The target is a Sol i 2/4 domain-containing protein from ants of the subfamily Formicinae, related to ant venom allergens. The sequence used may represent a single domain.

Target sequence: MKNLLLVACLLTISFASDPAKVKKFYDSIDTCVQELHTPGVPKKSPLNIEQYTPDIVLCSLHKHDMIDEQGLIIKEKLFENFDNIISDETKLRQAKEIISMCIEQAYQSPVSNYEKTMAVINCGTRVIDLFEKPQ

The binder is an antibody Fv with the starting sequence: VH: DVQLVESGGGLVQPGGSRKLSCAASGFALVLYDNHWVRQAPEKGLEWVAYIQRYPSNTYYADTVKGRFTISRDNPKNTLFLQMTSLRSEDTAMYYCARATRDKSGLLNGMDVWGAGTTVTVSS VL: DIQLTQSPASLAVSLGQRVTISCRASESLLYEGTNFLQWYQQKPGQPPKLLIYAASNLHSGVPARFSGSGSGTDFSLNIHPVEEDDIAMYFCQQTAQLPLTFGGGTKLEIK

Modelled complex:
Amino acid sequence: MKNLLLVACLLTISFASDPAKVKKFYDSIDTCVQELHTPGVPKKSPLNIEQYTPDIVLCSLHKHDMIDEQGLIIKEKLFENFDNIISDETKLRQAKEIISMCIEQAYQSPVSNYEKTMAVINCGTRVIDLFEKPQ
Amino acid sequence: DVQLVESGGGLVQPGGSRKLSCAASGFALVLYDNHWVRQAPEKGLEWVAYIQRYPSNTYYADTVKGRFTISRDNPKNTLFLQMTSLRSEDTAMYYCARATRDKSGLLNGMDVWGAGTTVTVSS
Amino acid sequence: DIQLTQSPASLAVSLGQRVTISCRASESLLYEGTNFLQWYQQKPGQPPKLLIYAASNLHSGVPARFSGSGSGTDFSLNIHPVEEDDIAMYFCQQTAQLPLTFGGGTKLEIK
Repeated sequence: MKNLLLVACLLTISFASDPAKVKKFYDSIDTCVQELHTPGVPKKSPLNIEQYTPDIVLCSLHKHDMIDEQGLIIKEKLFENFDNIISDETKLRQAKEIISMCIEQAYQSPVSNYEKTMAVINCGTRVIDLFEKPQ
Repeated sequence: DVQLVESGGGLVQPGGSRKLSCAASGFALVLYDNHWVRQAPEKGLEWVAYIQRYPSNTYYADTVKGRFTISRDNPKNTLFLQMTSLRSEDTAMYYCARATRDKSGLLNGMDVWGAGTTVTVSS
Repeated sequence: DIQLTQSPASLAVSLGQRVTISCRASESLLYEGTNFLQWYQQKPGQPPKLLIYAASNLHSGVPARFSGSGSGTDFSLNIHPVEEDDIAMYFCQQTAQLPLTFGGGTKLEIK
């Protein structure tokens, strides 16, 4: 009988976070913060929750092509990015559940695309706490 | 298709006020840097103001600083230029334009322009 | 402020000839390997249209007979072969620092 447990372990290993993509995510946050403070003068500061303003999050999503031309979040690309930057399967499932709920709630209102996107960002900000930290 | 449409121009007396609008369609304004550029009759192009895509910092040419205010209504996808204390030197065609940034976050070219709206400041 | 000086102010050429328009910046426009200089075409009664960005990159939909060259403080726009549709004003623009500035323009006419 073939060992199904071995196959499951290999699949779990293949879903581990990608350090290069984790670094790319945090670098984009630093680039977005730099755009706030004047081009060519980067701010060196530790990342913390207070640096994830809705505008900084929108900037990062846009730089990763997770916003379409109409200004809406592309759920598939956001979830694909989560697969690369969240290694814990429980945290990964939790992040996708939180974002799915945020999107459902935002899209029930007859508001502009900008307001839908900002509502999802504000609702889902705590998902950032589930990400792998840079090395 | 992507489009920018200016409105709100016209004749105004010196010292007067006027608010220009620029309606965008086919794209979300907040994803781009948004500019006002003007062109006086028989003259070249003069950058007036811009509002950064995010965060929405504003910047002005010295010739208009303190008198003009650029703003953006993201839900309505509309850019504005509030002009006050108008002078004869402000007589021009006013264009709105969008611009992108390179991957390093430095400003790039203005790839979409509106057709413009004329402001004439005359007594 | 960065001043952009264009030359010539105007020129007239025959169809099929080459045009070279110069733009000189009072300060270098080169940052991290990129030259922050654009070229625009403005036909009578129309808004400006982007031709070239970052000194030498052709904007989408612009004919290959347009090209840009130069680095630092000295830049050129080339048009070859010149066609009837090229009658316009041409402006350079820098985006390296605020305030953003344009050159004084070059008027191209066909003989």

The site combines helical residues, including E35, L36, L58, C59, H62, K63 and Y114, with a loop spanning I67 to G71. Antibody residues carry the prefix H: (heavy) or L: (light) and are numbered sequentially along each chain, while target residues have no prefix. All structures and binding effects described here come from computation, not from experiment. Each round mutates the incumbent, the best design so far, and is judged against it.

## Round 1

H:A28H, H:N57F and H:R101H are introduced together. In CDR-H1, H:A28 forms a backbone-to-backbone hydrogen bond with E69. H:N57 in CDR-H2 grazes L36, and H:R101 in CDR-H3 grazes E35.

The combination is predicted to impair binding, and the starting design remains the incumbent. The variant cannot be placed reliably on the target, so its contacts offer no explanation.

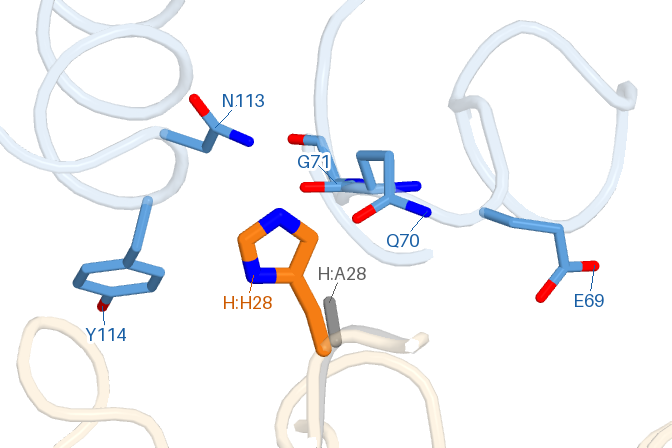
H:A28H is overlaid on the earlier pose near E69, Q70 and Y114, with the old side chain in gray, the new one in orange and target residues in blue. Only one of the repeated predictions is pictured each time, with dashes for its possible hydrogen bonds; some don't hold up in repeat predictions, and the text doesn't count them.

## Round 2

H:Q52R replaces a CDR-H2 glutamine that hydrogen bonds to the backbone of E35.

This variant is expected to be a much weaker binder and is discarded. No dependable pose emerges. A positive charge might seem to suit E35, but the longer side chain may not fit the loop as it stands in this design.

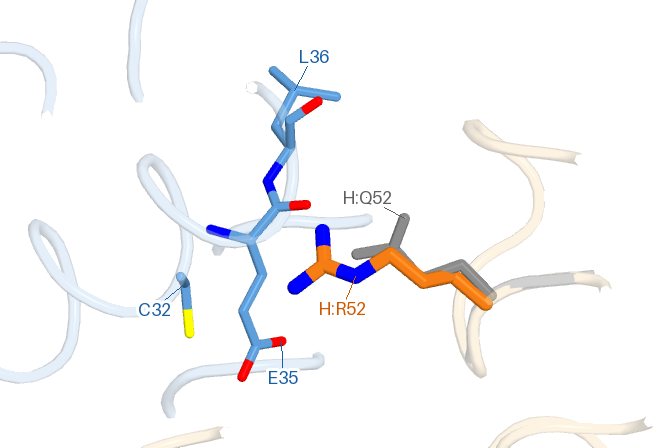
H:Q52R is overlaid on the earlier pose beside C32, E35 and L36.

## Round 3

L:L98N exchanges a CDR-L3 leucine, which has no persistent contact with the target, for a polar residue of similar size.

The mutation is computed to be favorable, giving a new incumbent. L:N98 rests against P39. Elsewhere, the H:G26 backbone hydrogen bonds to Q70, H:R101 forms a salt bridge with E35, and H:L106 packs against P42. These scattered gains suggest that the mutation helps the whole Fv settle against the target.

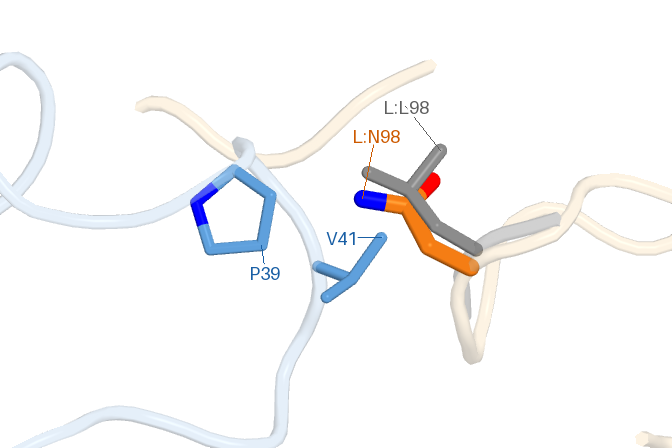
L:L98N is shown with P39 and V41.

## Round 4

H:Q52R is now combined with H:P55T and H:G105N. Beforehand, H:Q52 bonds to the E35 backbone, H:P55 packs against L36, and H:G105 in CDR-H3 lies at the fringe of T31, E35 and K63.

Together they are predicted to stabilize the complex greatly, and all three are carried forward. The pose shifts, with H:T55 still against L36, H:R52 brushing E35, and H:N105 brushing E35 and K63. The H:R101 salt bridge, the H:L106 packing and a hydrogen bond from H:N57 to the L36 backbone are lost, so the contacts do not explain the gain. Removing the rigid proline may let CDR-H2 accommodate the arginine, although no mutation can be credited individually. The contrast with round 2 shows that a mutation unfavorable on its own can belong to a favorable combination.

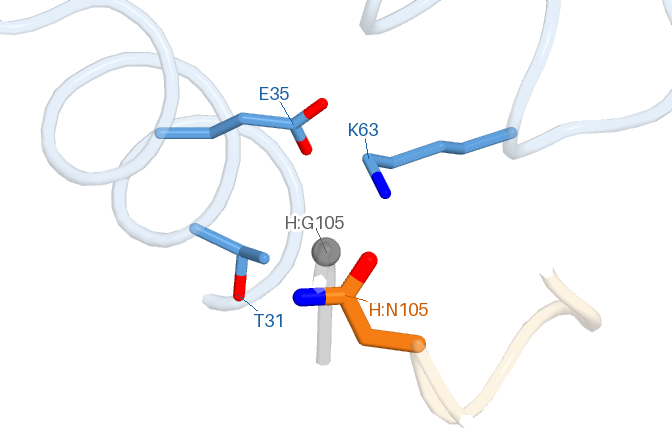
H:G105N is shown with T31, E35 and K63.

## Round 5

H:F27G is paired with H:Y54W. H:F27 in CDR-H1 makes only glancing contact with E69 and Q70. H:Y54 in CDR-H2 packs against L36, L58, C59 and H62 and hydrogen bonds to H62.

The pair is predicted to destabilize the complex severely and is dropped. Yet H:W54 preserves the tyrosine's contacts and reaches E35 and K63 as well, while H:G27 stays near E69 and Q70. The bulkier ring may be strained, or glycine may loosen CDR-H1, but the contacts do not settle the matter.

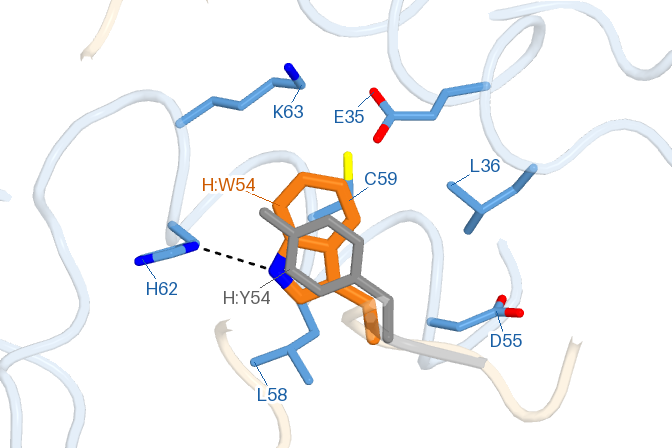
H:Y54W is shown among E35, L36, L58, C59, H62 and K63.

## Round 6

The mutations are H:L31F, H:R53P and H:Y54R. H:L31 packs against H62 and I67. H:R53 forms a salt bridge with E35, though it also lies near the like-charged K63, and H:Y54 occupies the patch around L58 and H62.

A large loss of binding is predicted, and the incumbent stands. The pose is too uncertain to interpret. Removing the salt bridge, placing a charge on a largely nonpolar patch and enlarging H:L31 are all plausible costs.

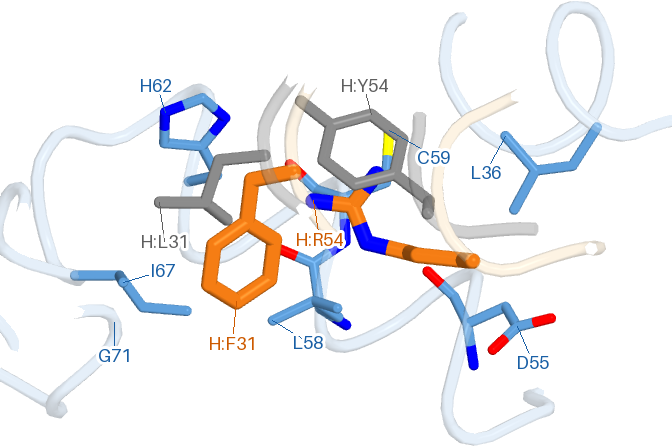
H:Y54R and H:L31F are overlaid on the earlier pose near L36, L58, C59, H62 and I67.

## Round 7

This round combines H:A28F, H:V30S and H:Y54Q. The original residues provide, respectively, the backbone bond to E69, packing against L58 and Y114, and the aromatic contact with L36, L58, C59 and H62.

The result is computed to be strongly unfavorable and is set aside. No credible pose is obtained. Serine and glutamine would both remove nonpolar cover from L58, which may contribute.

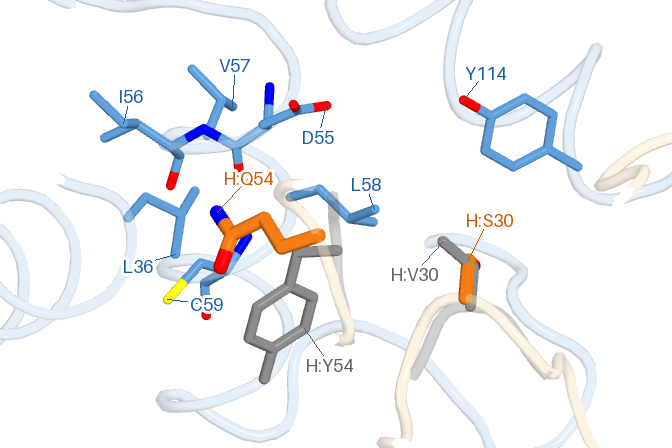
H:Y54Q and H:V30S are overlaid on the earlier pose near L36, L58, C59 and Y114.

## Round 8

H:R52Q restores the original glutamine, and H:T55G removes a side chain. In the incumbent, H:R52 lightly contacts E35 and H:T55 leans on L36.

The variant is expected to be a far weaker binder, so arginine and threonine stay. H:G55 has no lasting target contact and the pose moves. H:Q52 bonds to the L36 backbone and, with H:R53, packs against that residue, while H:L31 reaches L58. H:Y54 gains a bond to the D55 backbone but gives up its C59 packing and H62 hydrogen bond. The displaced tyrosine may outweigh the new contacts.

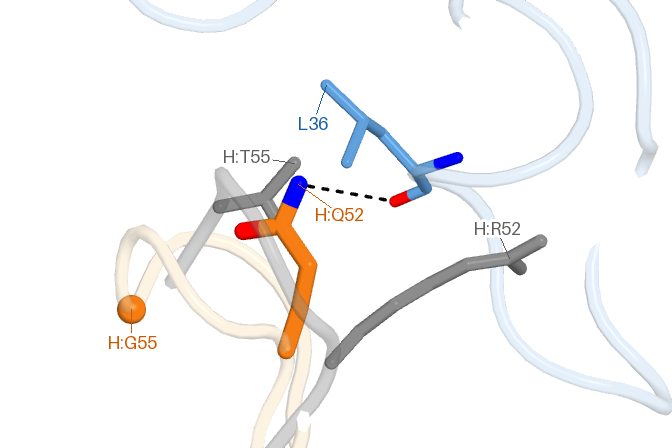
H:R52Q and H:T55G are shown near L36, with the old binder overlaid on the new pose.

## Round 9

H:L31Y puts an aromatic ring in place of the CDR-H1 leucine that packs against H62 and I67.

This single mutation is predicted to impair binding sharply and is not kept. H:Y31 retains both contacts and adds L58, but H:G26 loses its hydrogen bond to Q70, and H:A28 and H:Y32 lose theirs to E69. The larger side chain probably pushes CDR-H1 away from the target loop.

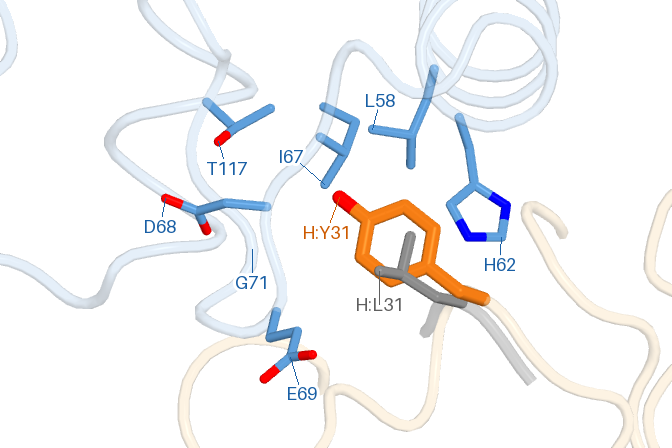
H:L31Y is shown with L58, H62, I67 and E69.

## Round 10

H:A28E, H:R52L and H:Y54K are tested together. They alter the alanine bonded to the E69 backbone, the arginine bordering E35, and the tyrosine seated against L58, C59 and H62.

Marked destabilization of the complex is predicted, leaving the incumbent in place. The pose is unreliable, so any reason is tentative. Glutamate could repel E69, leucine offers E35 no complementary charge, and lysine is a poor substitute for an aromatic ring.

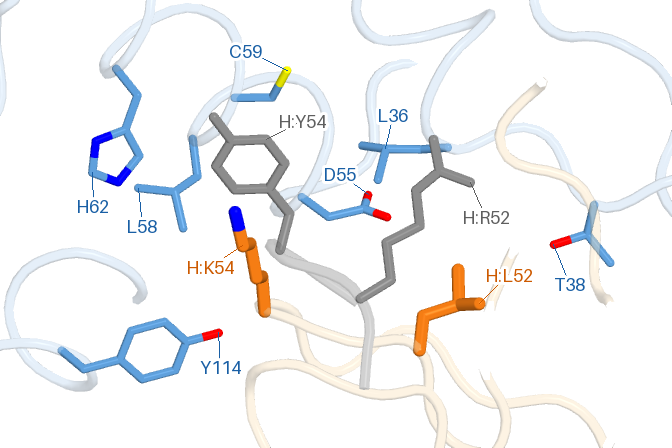
H:Y54K and H:R52L are shown with L36, D55, L58, C59 and H62.

## Round 11

L:E32K and L:F36L change CDR-L1 residues that have no regular contact with the target.

The double mutant is expected to be a stronger binder and becomes the incumbent. Neither new side chain engages the target, but H:R52 and H:N105 now pack against E35. The effect appears indirect, perhaps through the positioning of neighboring loops or a more positive charge facing the site's glutamates. The two mutations cannot be separated.

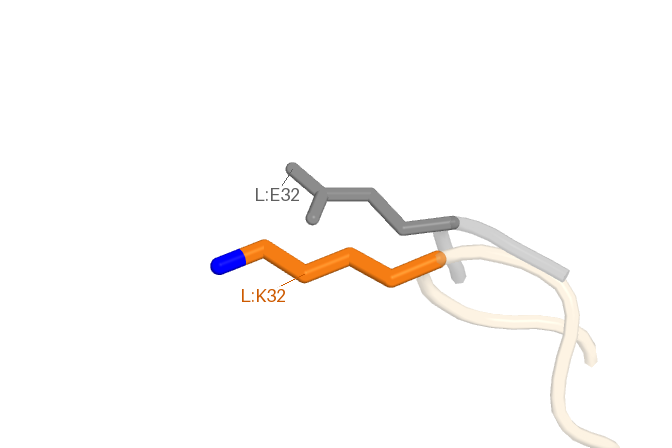
L:E32K is shown, with no target residue close enough to draw.

## Round 12

H:G26R adds a long, charged side chain to a CDR-H1 position whose backbone hydrogen bonds to Q70.

Predicted binding is essentially unchanged, and glycine is retained. H:R26 makes the same bond, consistent with a contact that needs no particular side chain.

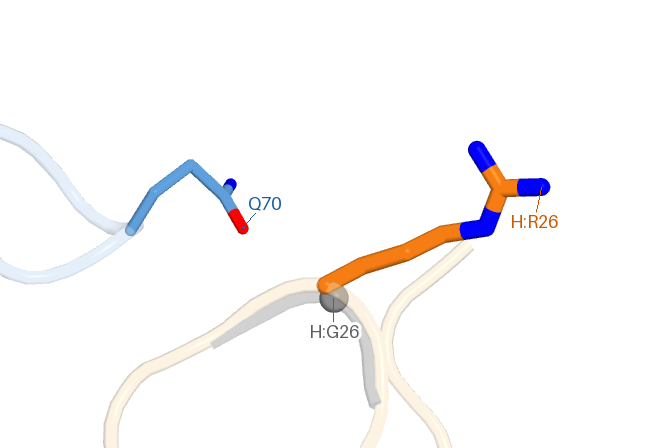
H:G26R is shown beside Q70.

## Round 13

H:Y54N accompanies H:N105M. At this stage H:Y54 packs against E35, L58, C59 and H62 and hydrogen bonds to H62, while H:N105 rests on E35.

The pair is computed to be highly unfavorable and is rejected. H:N54 packs only against L36 and C59. H:M105 contacts T31 and E35, and H:R101 now packs against and bonds to H62. These additions apparently cannot replace the tyrosine ring, although methionine may carry its own cost.

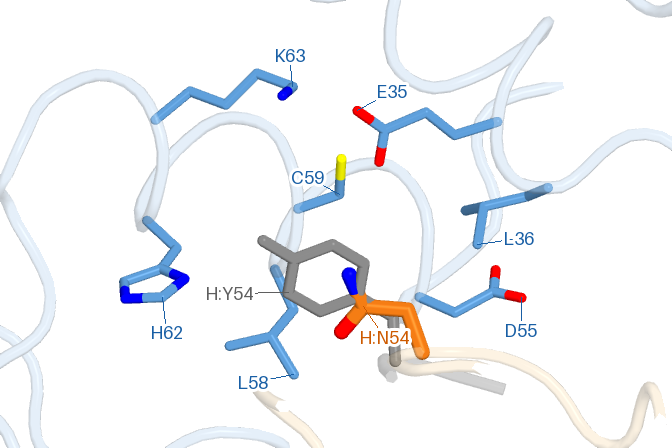
H:Y54N is shown among E35, L36, L58, C59 and H62.

## Round 14

H:F27I substitutes a branched aliphatic residue for the phenylalanine that skims E69 and Q70.

The mutation is computed to be roughly neutral, and the incumbent is kept. H:I27 brushes only E69, H:L31 gains packing against L58, and the H:G26 bond to Q70 disappears. Neither the ring nor that bond seems essential.

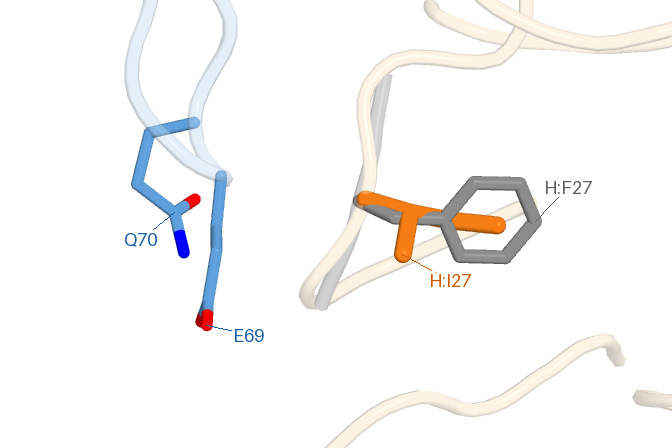
H:F27I is shown with E69 and Q70.

## Resulting design and target preferences

The best design is that of round 11, carrying H:Q52R, H:P55T, H:G105N, L:E32K, L:F36L and L:L98N. It is expected to be a much stronger binder than the starting Fv, and its interface is modelled with confidence.

Final sequence: VH: DVQLVESGGGLVQPGGSRKLSCAASGFALVLYDNHWVRQAPEKGLEWVAYIRRYTSNTYYADTVKGRFTISRDNPKNTLFLQMTSLRSEDTAMYYCARATRDKSNLLNGMDVWGAGTTVTVSS VL: DIQLTQSPASLAVSLGQRVTISCRASESLLYKGTNLLQWYQQKPGQPPKLLIYAASNLHSGVPARFSGSGSGTDFSLNIHPVEEDDIAMYFCQQTAQNPLTFGGGTKLEIK

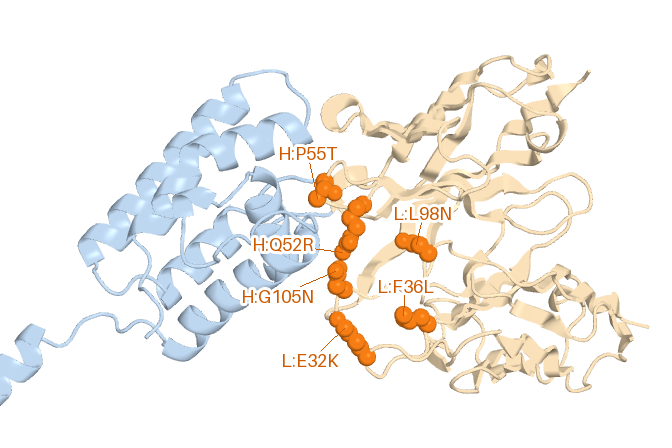
The final complex is shown with the target in pale blue, the binder in pale orange and side chains that differ from the start as orange spheres.

The predictions favor an interface carried by the heavy chain, with tyrosine at H:54 covering L58 and C59 and hydrogen bonding to H62. Every variant replacing it is strongly unfavorable in the calculations, though each also carries other mutations. Compact nonpolar residues complete this surface, with H:V30 against L58 and Y114 and H:L31 against H62 and I67. Framework residues H:N74 and H:P75 also meet Y114.

Around E35, the favored arrangement is salt bridges from H:R52 and H:R53, with H:N105 alongside and H:T55 against L36. The target loop is held by hydrogen bonds to E69 from H:Y32 and the H:A28 backbone. H:26 tolerates arginine and H:27 isoleucine, and light-chain mutations can improve predicted binding with little or no direct contact.

The predictions argue against aromatic bulk at H:31, against replacing H:Y54, and against introducing H:R52 without its accompanying mutations. Extra packing is a poor trade when it costs the hydrogen bonds to E69 or unseats H:Y54.